Biochemist: The target is a DUF3558 domain-containing protein from an unclassified Rhodococcus.

Its sequence is: MSVTRWWAAGLVGVMVSVAGCGGATEGAPIAEPTTTSVVATPVADEPWDPCTIPDSAVEAAGLDVDSKSTNLFGDAPLSTDWKTCIWTDPDPGSWYFLGVFSGFHSLDDLRSNDRFGQFSKVDELGGYEFLRADRPAGRSCGVAFEVEKGLVYFVLDTRAASEPERDPCVEIENIARTTRASLPPVSN

The starting design, a 68-residue minibinder, is: LNKYRPKFVPERLGKMVRVKVFLLDKDGNEVRQIIEEVIPASDPAAATALVSKSEEEKVKIEKEEAAQ

What does the site look like?

Structural biologist: It consists of strands and neighbouring loops. The binder's Phe8, Pro10, Val19 and several helix residues gather around target Phe73. The helix also covers target Trp82, Phe101 and Phe116, while target Arg115, Arg132 and Arg135 offer polar contacts. All the structures and binding effects we discuss are computed, not measured.

Biochemist: Is the first trial, I39L/S42V/V51L, harmful or helpful?

Structural biologist: Very harmful, according to the prediction. Binder Ile39, on a strand, only grazes target Phe73 and Leu78. In a binder loop, Ser42 hydrogen-bonds through its backbone to target Trp82, and Val51 in the helix rests on target Phe73. The variant cannot be placed reliably, so no single swap can be blamed. The start remains the running best.

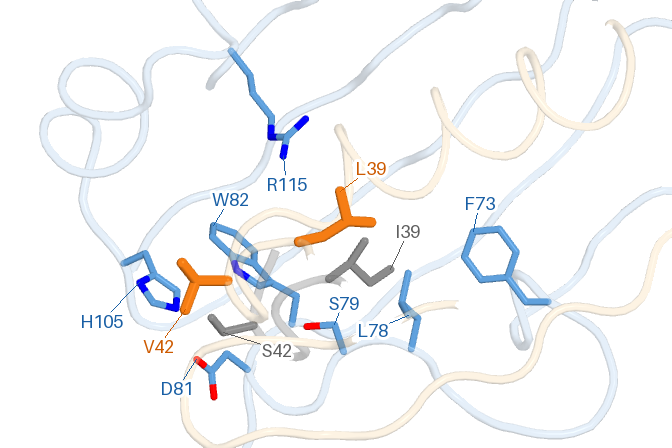
S42V and I39L near target Phe73, Leu78 and Trp82, with old side chains gray, new ones orange and target residues blue. Each close-up shows one of several predicted models, with close polar atoms joined by dashes; some don't hold up in repeat predictions, and the text doesn't count them.

Biochemist: Does A45S leave binding unchanged?

Structural biologist: No, predicted binding goes down. At this helix position, serine keeps alanine's packing against target Phe116 and its backbone hydrogen bond to target Arg132. Binder Glu55 even gains a hydrogen bond to the backbone of target Ala160, so the contacts don't explain the drop.

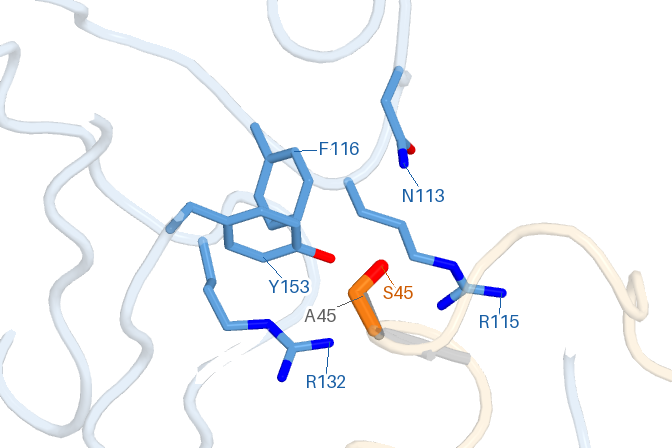
A45S beside target Phe116 and Arg132.

Biochemist: Does the A46Q variant show enhanced affinity over the running best?

Structural biologist: No, modelled affinity is diminished. Ala46 in the helix hardly reaches target Arg115, whereas glutamine lies against it. Farther along, binder Glu55 gains a salt bridge to target Arg159, but Glu56 loses its bridge to target Arg135, perhaps a poor exchange.

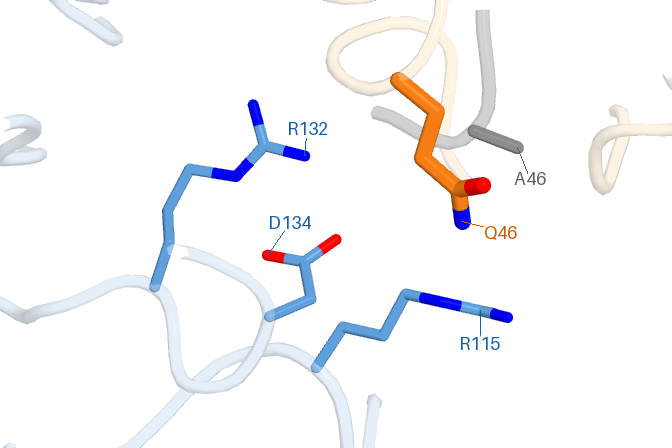
A46Q near target Arg115, Arg132 and Asp134.

Biochemist: Any binding benefit from E56L?

Structural biologist: None. It's a predicted liability. Leucine still touches target Ala160 from the helix but has no charge to pair with target Arg135. Binder Pro10 also leaves target Ala76. The bridge from binder Glu55 to target Arg159 appears again, and again seems not to compensate.

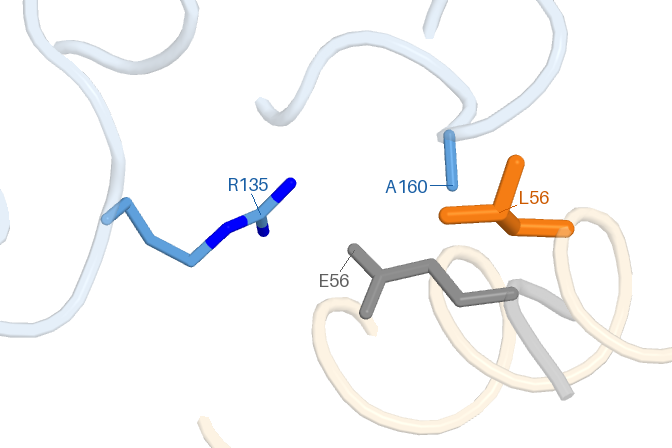
E56L beside target Arg135 and Ala160.

Biochemist: Is E55A harmful or helpful?

Structural biologist: Severely harmful, the prediction suggests. Glu55 in the helix only brushes target Arg159 and Ala160, yet the alanine variant has no dependable pose. Those light contacts don't account for so large an effect.

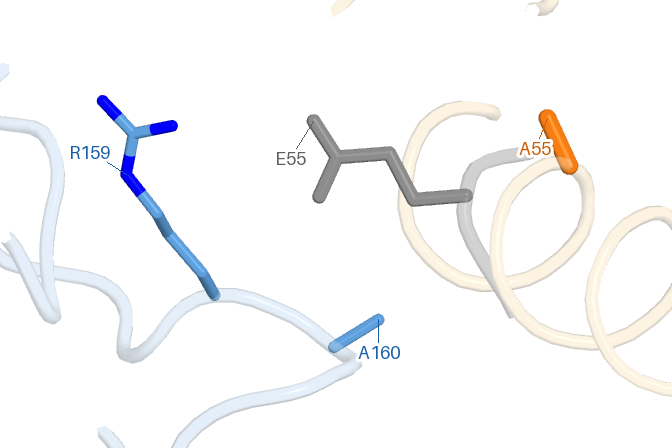
E55A laid onto the earlier design's pose, near target Arg159 and Ala160.

Biochemist: Does T48W leave binding unchanged?

Structural biologist: No, computed binding goes up, and this becomes the running best. Thr48 in the helix touches target Phe101 and hydrogen-bonds to Arg132. Tryptophan spreads across the target's strands, meeting Ile86, Phe97, Leu98, Gly99, Phe101, Val155 and Asp157, plus Leu72 in a loop. Covering that mostly nonpolar surface probably outweighs losing the threonine's hydrogen bond and the backbone bonds of binder Ser42 and Ala45.

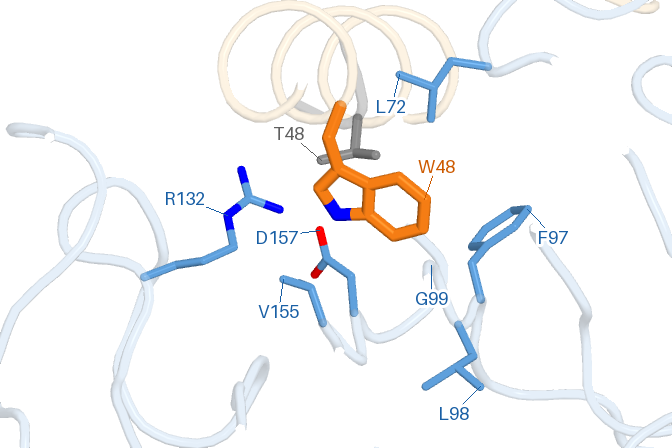
T48W among target Leu72, Phe97, Gly99, Val155 and Asp157.

Biochemist: Does adding L1M/V9D/V17R enhance affinity?

Structural biologist: Yes, predicted affinity is enhanced, and all three swaps are carried forward. Binder positions 1, in a loop, and 9, on a strand, make no lasting target contact before or after. On the next strand, Val17 touches target Leu78, whereas arginine lies against target Phe73 and hydrogen-bonds to the backbone of Pro77.

The binder loop at Ala41 and Ser42 also gains backbone hydrogen bonds to target Thr80 and Ser79, and packing against Asp81. Binder Pro10 lets go of target Ala76, and Trp48 stops packing against target Leu72 and Asp157. Arginine's long chain and polar tip plausibly suit this spot, but no variant isolates its contribution.

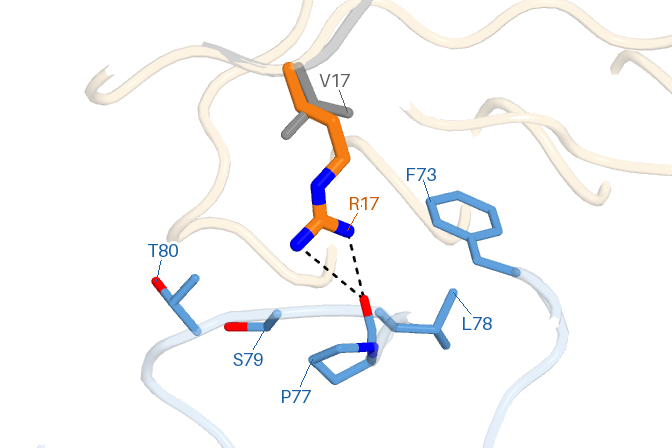
V17R beside target Phe73, Pro77 and Leu78.

Biochemist: Any binding benefit from V59S?

Structural biologist: No predicted benefit, no harm, so valine stays. From the helix, it rests against target Ala160 and Ala161, which serine only skims. Binder Glu55 meanwhile picks up target Phe97. Either that compensates, or the valine's packing matters little.

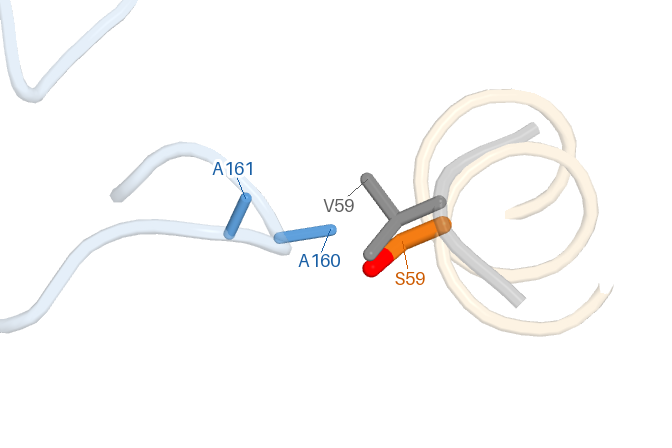
V59S next to target Ala160 and Ala161.

Biochemist: Does A45Y hurt or help?

Structural biologist: It is predicted to hurt badly. Binder Ala45 touches target Phe116. Tyrosine adds target Arg115, Arg132 and Val155 and hydrogen-bonds to Arg132, while binder Ser52 loses its own bond to that arginine. Since serine also fares worse, I infer that this position prefers something both small and nonpolar.

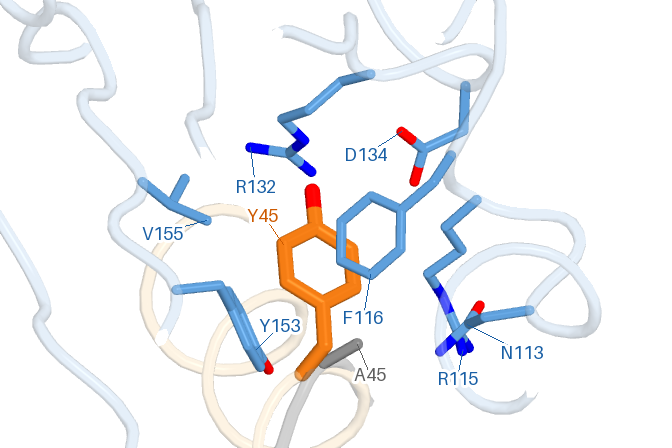
A45Y among target Arg115, Phe116, Arg132 and Val155.

Biochemist: Does D43R/E56A/V59S leave binding unchanged?

Structural biologist: No, expected binding falls steeply, and no trustworthy pose emerges. In the running best, Asp43 in the binder loop hydrogen-bonds to target Asn113, and Glu56 pairs with target Arg135. V59S alone is neutral, so suspicion falls on the other swaps, which remove negative charge and add positive charge near the target's arginines.

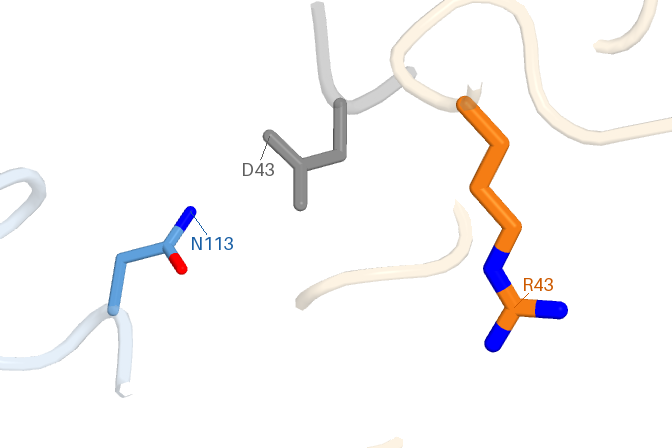
D43R laid onto the earlier design's pose, near target Asn113.

Biochemist: Does P44V/E55H/E56R show higher affinity than the running best?

Structural biologist: No, far lower in the prediction. Binder Pro44, at the start of the helix, nestles against target Ser79, Trp82 and Phe101. In the variant the binder shifts: Val44 merely grazes target Phe73, His55 sits at target Leu78 and Ser79 instead of near Ala160, and Arg56 faces the like charge of target Arg115, with the Arg135 bridge gone. Binder Arg17 and Ala41 lose their holds too. Losing the rigid proline and reversing a charge could both contribute.

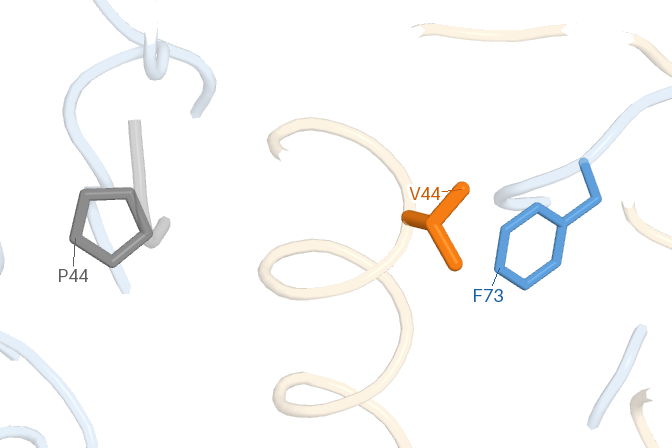
P44V near target Phe73, with the old binder laid onto the new pose.

Biochemist: Any gain in binding from A41S?

Structural biologist: Neither gain nor harm is predicted, so alanine stays. Either residue in this binder loop pairs backbone to backbone with target Thr80, which may be why the side chain matters little. A further backbone hydrogen bond to Thr80, and contact between binder Ala49 and target Arg115, bring no evident advantage.

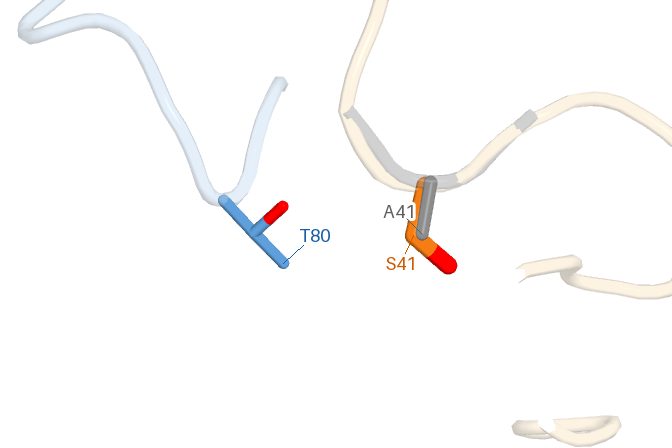
A41S beside target Thr80.

Biochemist: Is S52T harmful or helpful?

Structural biologist: Helpful, by the prediction, and it joins the running best. Ser52 in the helix hydrogen-bonds to target Arg132 and Asp157. Threonine keeps the Arg132 bond and packs against target Phe97 and Asp157, although binder Val19 slips off target Phe73. The extra methyl group probably improves the fit while the hydroxyl still serves the arginine.

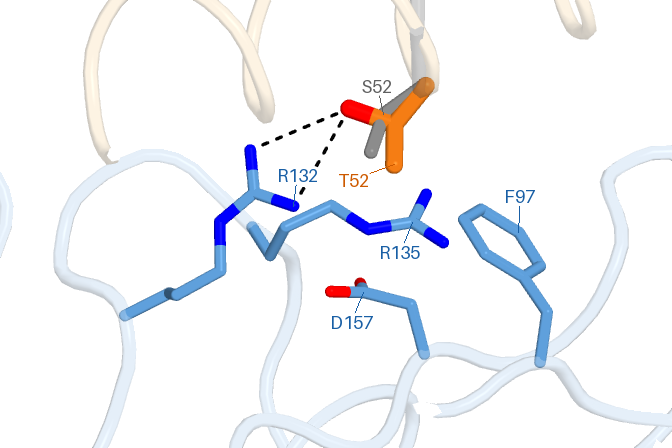
S52T among target Phe97, Arg132, Arg135 and Asp157.

Biochemist: Does binding stay the same with A47F?

Structural biologist: No, modelled binding drops sharply. Ala47 in the helix fits against target Phe73 and Leu78, while phenylalanine keeps only Leu78. The binder shifts, its Val51 gaining target Phe73 as its Arg17 loses it. The ring seems too bulky for the space.

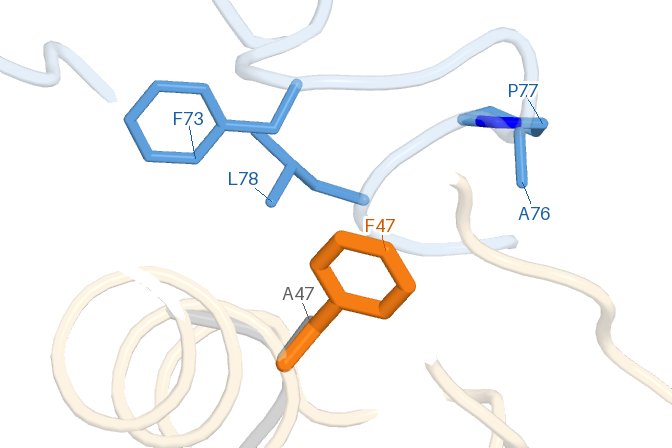
A47F near target Phe73, Ala76, Pro77 and Leu78.

Biochemist: Does the W48F variant show enhanced affinity?

Structural biologist: No, computed affinity is greatly diminished. Phenylalanine covers the same target strands but cannot donate the hydrogen bond that tryptophan now makes to target Asp157. Binder Thr52 loses its bond to target Arg132, and Val59 leaves target Ala160. Gains elsewhere, including a salt bridge from binder Asp43 to target Arg115, don't make up for this. Tryptophan's size and its ring NH may both matter.

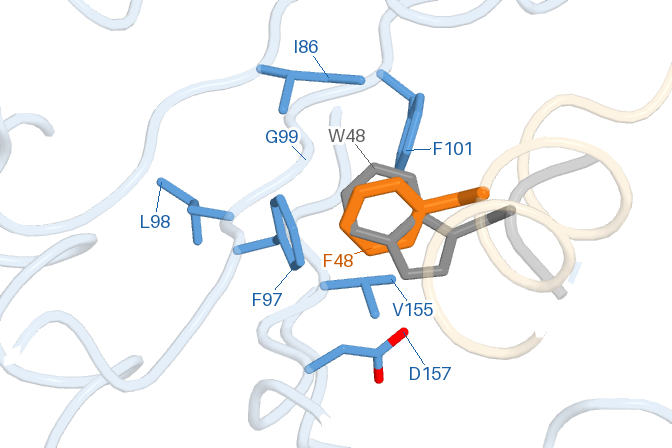
W48F among target Ile86, Phe97, Phe101, Val155 and Asp157.

Biochemist: Which design is best overall?

Structural biologist: The one carrying L1M/V9D/V17R/T48W/S52T. It is predicted to bind far better than the start, with a confidently modelled interface.

Its sequence is: MNKYRPKFDPERLGKMRRVKVFLLDKDGNEVRQIIEEVIPASDPAAAWALVTKSEEEKVKIEKEEAAQ

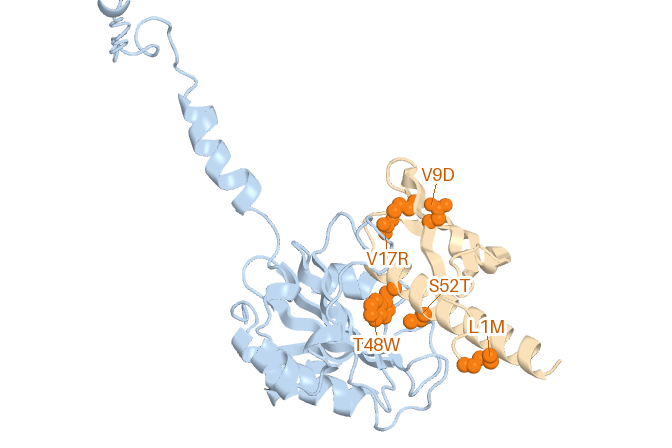
The final complex, with the target pale blue, the binder pale orange and side chains that differ from the start as orange spheres.

Biochemist: So what does this target want from a binder?

Structural biologist: The predictions favor a helix with tryptophan at 48, covering the target's strands and bonding to its Asp157, and threonine at 52, combining packing with a bond to target Arg132. They favor keeping small alanines at 45 and 47, and glutamate at 56, opposite target Arg135. Glutamate at 55 is also preferred to alanine, for unclear reasons.

Support for binder Arg17 against target Phe73, Asp43 against target Asn113 and Pro44 against target Trp82 comes only from combined swaps. Binder positions 41 and 59 tolerate serine. The predictions argue against bulky rings at 45 or 47, a smaller ring at 48, and stripping negative charge from the face that meets the target's arginines.